The target is a TetR-like C-terminal domain-containing protein from Actinomycetes.

Target sequence: MRGYLRGLARFLTRDPAGKVLLALIAEAQHDPDTATSFHQRYLSPRRDQERDMLARAIQAGEVSPSLGPDATLDALVGPIVYRAFTGASIPRGLVDTLVEDLLKPRPD

Starting minibinder sequence: MKEEKKLIKEAKPLIEELIEAVGKGPSGVDAIRKIVDKLKEVVEELQERGGDDDEALERLVRFVKRVEKAVDDA

Backbone model:
């Protein structure tokens, strides 16, 4: 989970493809066809991957989030996307803070 | 008029290809550049054929310029 979130932060802030992704998000606000394609081709498959990663960590007993799965994932991903979208910096420790606060280890 | 509708139909599949290429992550950048070049051609042709007051065309033009800048500055 940490590696995925760190990779996402780098992609959105350092990679030309990540900057194109941000442009597509903005275009989707005006164009319903773009919005539909973006959800079907990009967002839905990535959320499925995110759900699988979280489910495996819960099944392995590594984490015990208090929120439902999608709310947990939104809380992990949202601050990263928000900062990339607004041009704010993404501190190196942000991912660690989010994971530690939202994905508490089981008390074993 | 017919040519404008044909060119607009050509832009939609290119935007879909762009979404797919972005989904590949960093390895998609070369495909993105090629798609952007094609989008520029479509937009230029639409502008030449008199879409001057079309708000949807103006938004598409701004989108293509923003994407072009993102890949050219990299």

Every structure and effect on binding here is a computed estimate, not a measurement.

## Step 1: Lys12

Problem: The binder's Lys12, on helix 1, forms a salt bridge with target Asp33. If only predicted gains in binding count, does glutamate in place of Lys12 qualify?

Solution: It doesn't; predicted binding is flat, and the starting sequence remains the working design. Glu12 puts a negative charge beside Asp33 at little cost, suggesting that this salt bridge contributes little.

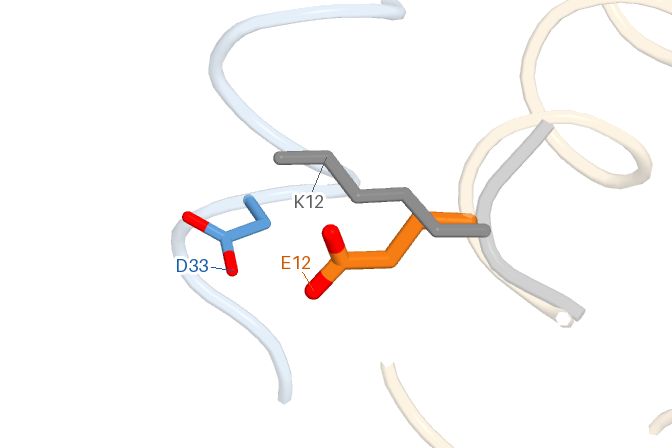
Glutamate (orange) in place of Lys12 (gray), with target Asp33 (blue). The close-ups each come from a single predicted structure, whose polar contacts are dashed; the text counts only contacts that most of the models share.

## Step 2: Ile19

Problem: Ile19, on helix 1, rests against target Leu24, Ser37, Phe38 and Arg41. Would threonine in place of Ile19 bind better or worse?

Solution: Worse, by prediction, so isoleucine stays. Thr19 reaches only Phe38. A smaller, polar side chain probably covers this partly hydrophobic patch poorly.

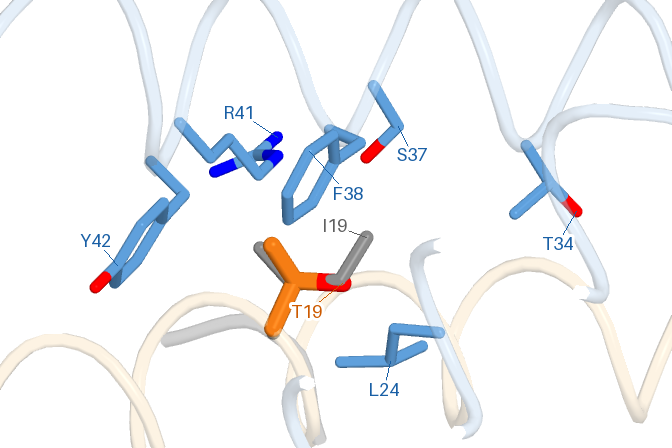
Threonine in place of Ile19, with target Leu24, Ser37, Phe38 and Arg41.

## Step 3: Ile19 and Phe63

Problem: Ile19 shares target Leu24 with Phe63 of binder helix 3, which also touches target Ala23 and Glu27. What happens with valine in place of Ile19 and alanine in place of Phe63?

Solution: Predicted binding falls sharply, and neither mutation is kept. The binder cannot be placed reliably on the target. Trimming both side chains around Leu24 may remove too much nonpolar contact, though their effects can't be separated.

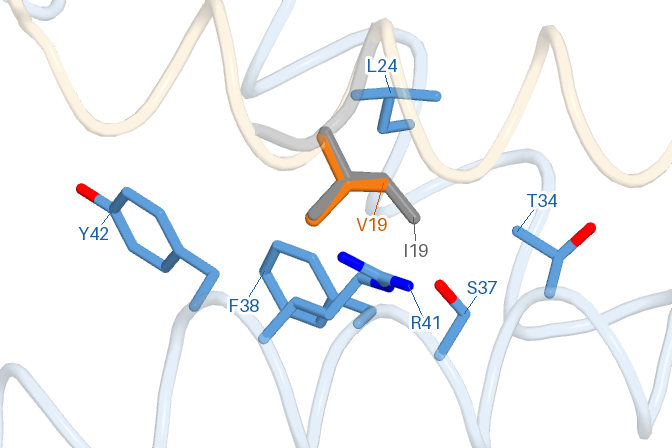
Valine in place of Ile19, with target Leu24, Ser37, Phe38 and Arg41.

## Step 4: Pro26

Problem: Pro26, on helix 2, lies against target Phe11 and Asp15. Does serine in place of Pro26 qualify as an improvement?

Solution: No; modelled binding is about level, so proline stays. Ser26 gives up the packing but hydrogen-bonds to Asp15, perhaps an even trade.

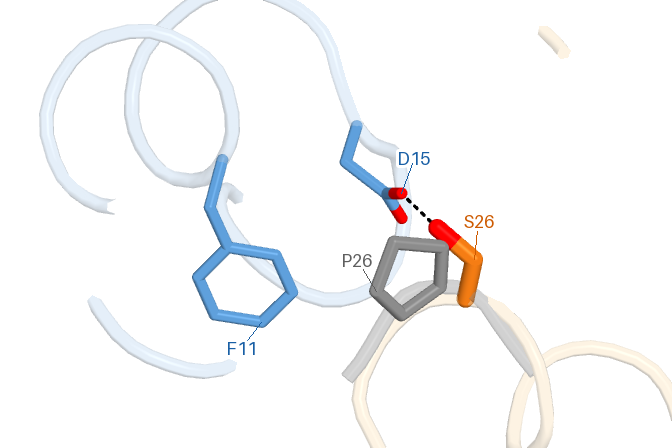
Serine in place of Pro26, with target Phe11 and Asp15.

## Step 5: Val22

Problem: Val22, on helix 1, sits among target Val20, Leu21, Leu24 and Tyr42. Would histidine in place of Val22 do better or worse than the working design?

Solution: Far worse in the prediction, so valine stays. No trustworthy bound arrangement emerges. Histidine's polar ring is probably too large for this hydrophobic hollow.

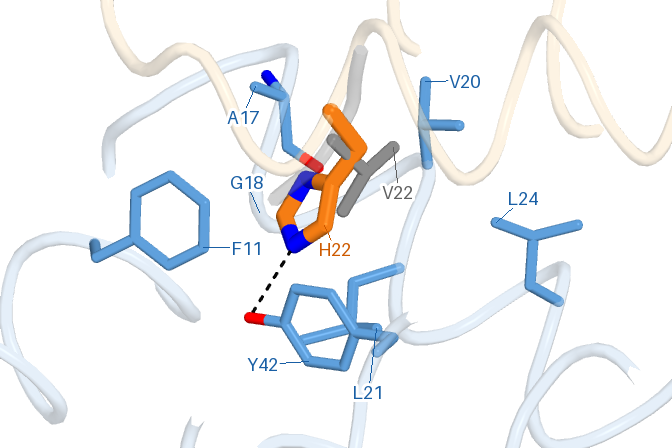
Histidine in place of Val22, with target Val20, Leu21, Leu24 and Tyr42.

## Step 6: Val22 again

Problem: Suppose the same hollow receives phenylalanine in place of Val22. What happens to binding?

Solution: It is predicted to drop steeply, and the mutation is discarded. Again, the binder's placement is uncertain. Both a polar and a nonpolar ring fare badly, which points to size or shape as the limit.

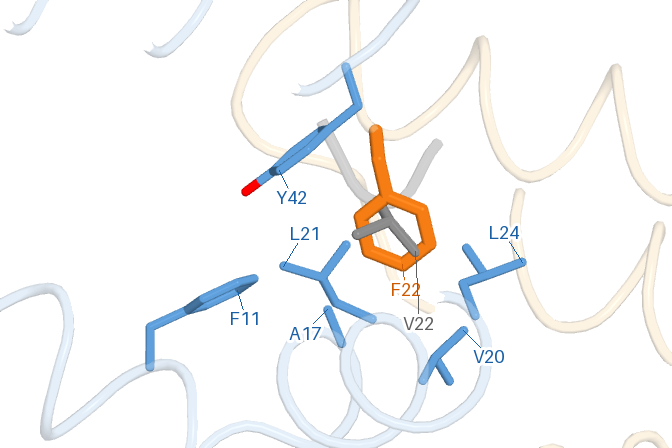
Phenylalanine in place of Val22, with target Val20, Leu21, Leu24 and Tyr42.

## Step 7: Ala74

Problem: Ala74, the binder's last residue, touches target Pro16. Does valine in place of Ala74 earn a spot by improving binding?

Solution: It doesn't; computed binding hardly moves, and alanine remains. Val74 makes no lasting target contact, so the chain's end probably matters little.

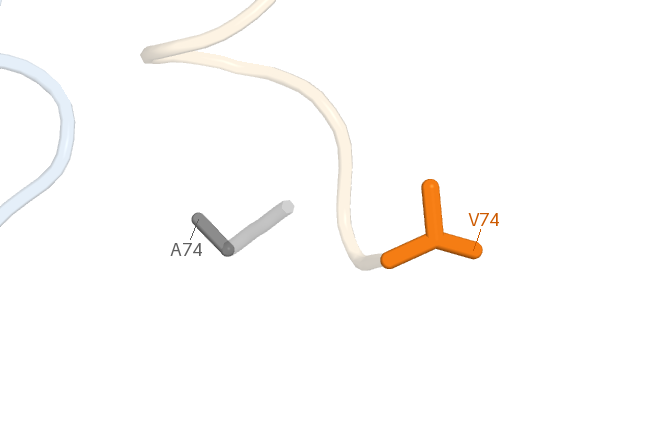
Valine in place of Ala74, with the old binder overlaid on the new pose and no target residue near enough to draw.

## Step 8: Glu16 and Phe63

Problem: Glu16, on helix 1, hydrogen-bonds to target Ser37 and forms a salt bridge with target Arg41. Phe63 covers target Ala23, Leu24 and Glu27. Is binding better or worse with alanine in place of Glu16 and tyrosine in place of Phe63?

Solution: Worse, as modelled, and both are dropped. Ala16 still touches Arg41 but loses the polar bonds, while Tyr63 keeps the ring's contacts. Binder Arg59 gains a salt bridge to Glu27, and binder Lys12 stops packing against target Asp33. The lost bonds or the added hydroxyl could be responsible.

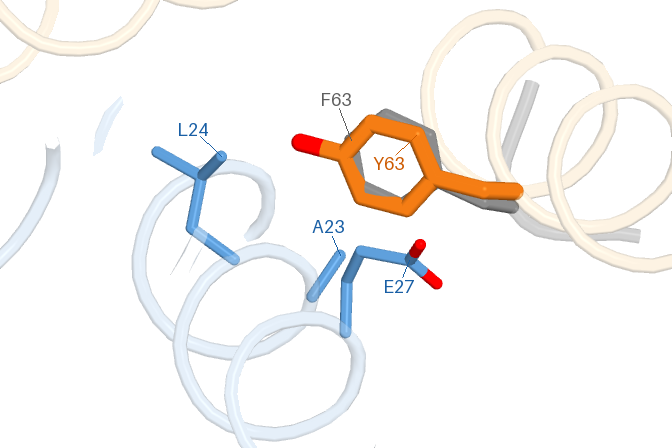
Tyrosine in place of Phe63, with target Ala23, Leu24 and Glu27.

## Step 9: Phe63

Problem: What happens with threonine in place of Phe63 alone, removing the ring that lies across target Ala23, Leu24 and Glu27?

Solution: Predicted binding decreases, so phenylalanine stays. Thr63 hydrogen-bonds to Glu27 but loses Ala23 and Leu24. Packing also lapses between binder Val22 and target Leu24, and between binder Lys12 and target Asp33. The hydrogen bond apparently cannot replace a broad nonpolar face.

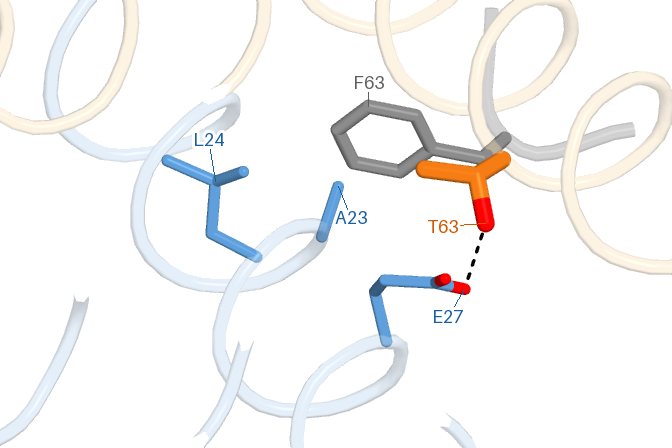
Threonine in place of Phe63, with target Ala23, Leu24 and Glu27.

## Step 10: Ala70

Problem: Ala70, on helix 3, touches target Lys19. Does isoleucine in place of Ala70 qualify as an improvement?

Solution: It qualifies; predicted binding goes up, and Ile70 joins the working design. It keeps Lys19 and reaches target Pro16 and Val20, although binder Val22 loses target Tyr42. The larger side chain likely buries nonpolar surface that alanine leaves open.

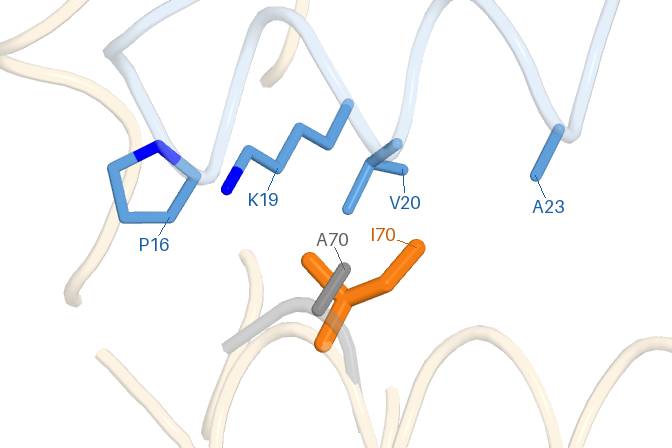
Isoleucine in place of Ala70, with target Pro16, Lys19, Val20 and Ala23.

## Step 11: Ile32

Problem: Ile32, on helix 2, meets target Ala17. Would leucine in place of Ile32 bind better or worse than the new working design?

Solution: Neither; the prediction is about the same, so isoleucine stays. Leu32 adds target Pro16, while binder Val22 trades target Leu24 for Ala17. These similar hydrophobic side chains seem interchangeable here.

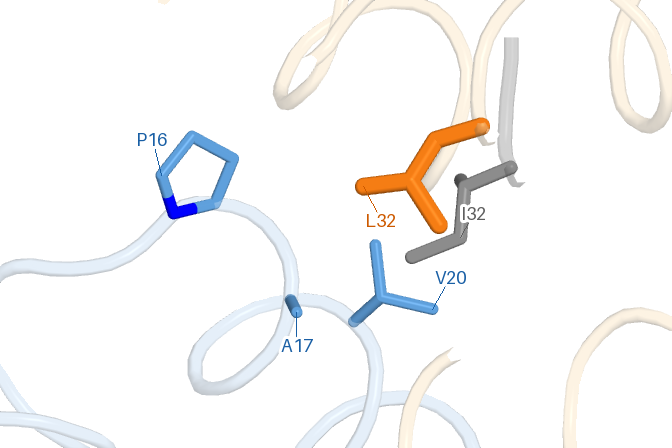
Leucine in place of Ile32, with target Pro16, Ala17 and Val20.

## Step 12: Leu18

Problem: In the working design, Leu18 on helix 1 leans on target Val20 and Leu24. What does phenylalanine in place of Leu18 do to binding?

Solution: Computed binding decreases greatly, and leucine remains. Phe18 retains only Val20, and binder Val22 loses both target residues. The rigid ring may prop the surfaces apart.

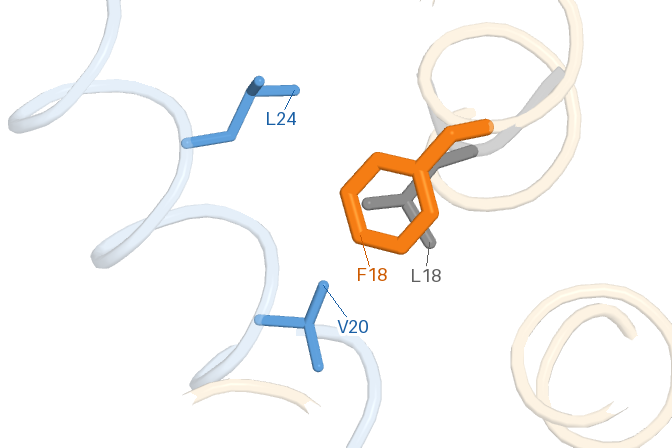
Phenylalanine in place of Leu18, with target Val20 and Leu24.

## Step 13: Glu16 and Val29

Problem: Glu16 bonds with target Ser37 and Arg41, while Val29, on helix 2, only grazes target Asp15, Pro16 and Ala17. Do glutamine in place of Glu16 and tryptophan in place of Val29 qualify as an improvement?

Solution: They do; modelled binding rises, and both enter the working design. Gln16 loses the Ser37 bond and the salt bridge but hydrogen-bonds to Arg41. Trp29 settles against Pro16 and Ala17, while binder Val67 loses target Val20. The ring's added coverage plausibly helps, but neither mutation is tested alone.

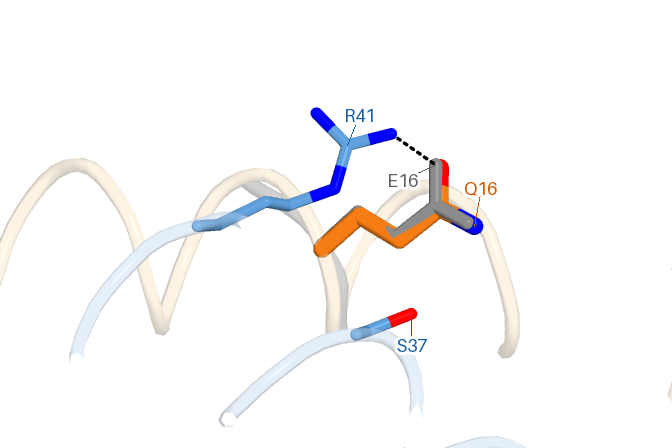
Glutamine in place of Glu16, with target Ser37 and Arg41.

## Step 14: Glu20 and Ile70

Problem: Binder Glu20, on helix 1, lies along target Arg41 in a salt bridge. Ile70 contacts target Pro16, Lys19 and Val20. Is binding better or worse with aspartate in place of Glu20 and lysine in place of Ile70?

Solution: Worse, by prediction, so neither is kept. Asp20 holds the salt bridge without the packing, and Lys70 touches only the similarly charged Lys19. Lost packing at either site could explain the decline.

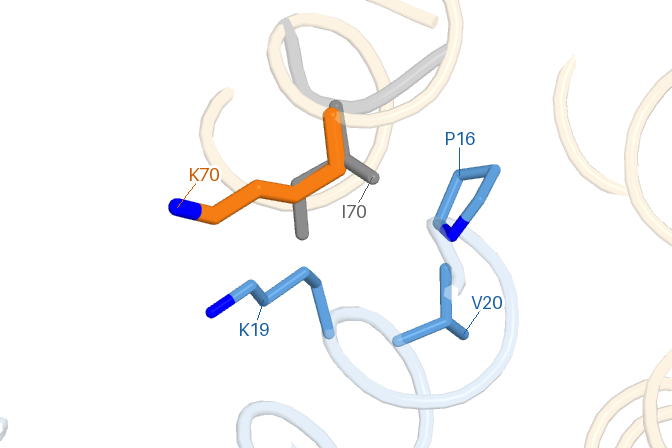
Lysine in place of Ile70, with target Pro16, Lys19 and Val20.

## Step 15: Trp29 and Phe63

Problem: Trp29 covers target Pro16 and Ala17, and Phe63 spans target Ala23, Leu24 and Glu27. What happens with aspartate in place of Trp29 and methionine in place of Phe63?

Solution: Predicted binding plunges, and both rings stay. Asp29 sits near the like charge of target Asp15, and Met63 reaches only Glu27. Binder Pro26 loses target Phe11 and Asp15, and binder Val22 loses Leu24. Repulsion and reduced nonpolar coverage may both contribute.

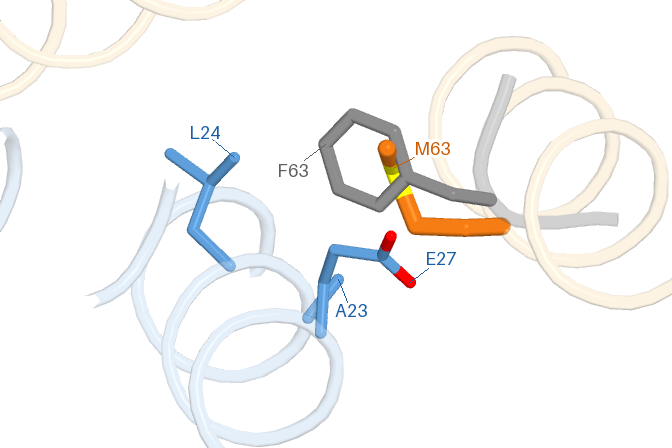
Methionine in place of Phe63, with target Ala23, Leu24 and Glu27.

## Step 16: Gly23 and Phe63

Problem: Binder Gly23, on helix 1, just brushes target Tyr42 and Arg46, while Phe63 rests on target Ala23, Leu24 and Glu27. Do phenylalanine in place of Gly23 and asparagine in place of Phe63 qualify as an improvement?

Solution: They don't; computed binding goes down, and neither is kept. Phe23 meets target Tyr42, Pro45 and Arg46, with a backbone hydrogen bond to Arg46. Asn63 retains only Glu27, hydrogen-bonding to it as threonine does. Losing Phe63 probably outweighs anything Phe23 adds, though Phe23 alone is untested.

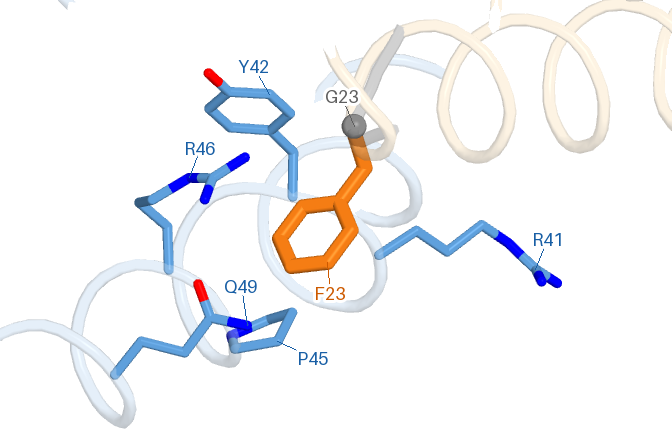
Phenylalanine in place of Gly23, with target Tyr42, Pro45 and Arg46.

## What the target wants

The best design carries glutamine in place of Glu16, tryptophan in place of Val29 and isoleucine in place of Ala70. It is predicted to bind far better than the start, with a confidently modelled interface.

Final sequence: MKEEKKLIKEAKPLIQELIEAVGKGPSGWDAIRKIVDKLKEVVEELQERGGDDDEALERLVRFVKRVEKIVDDA

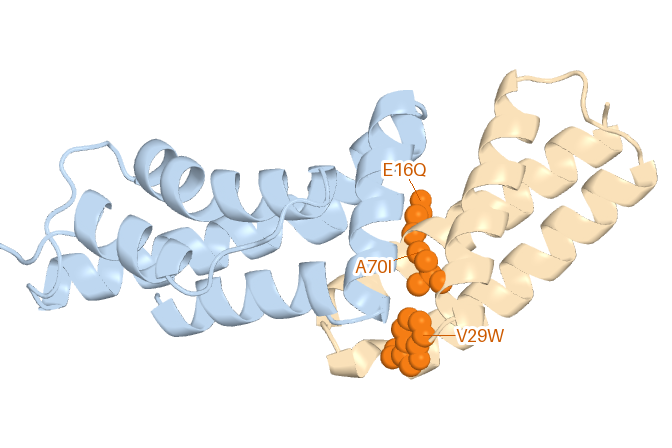
The final complex, with the target pale blue, the binder pale orange and the mutated side chains as orange spheres.

The predictions favor a closely fitted hydrophobic center around target Val20 and Leu24, built from the binder's aliphatic Leu18, Ile19 and Val22 and aromatic Phe63. They also favor more nonpolar coverage near target Pro16, from binder Ile70 and possibly Trp29. Beside target Arg41, long polar side chains such as binder Gln16 and Glu20 appear suitable. Binder positions 12, 26, 32 and 74 tolerate the one substitution tried at each.

The predictions argue against rings at binder positions 18 and 22, and against small polar residues at 19 and 63. Aspartate at 29 and lysine at 70, each near a like charge on the target, also look unfavorable, though that evidence comes only from paired mutations.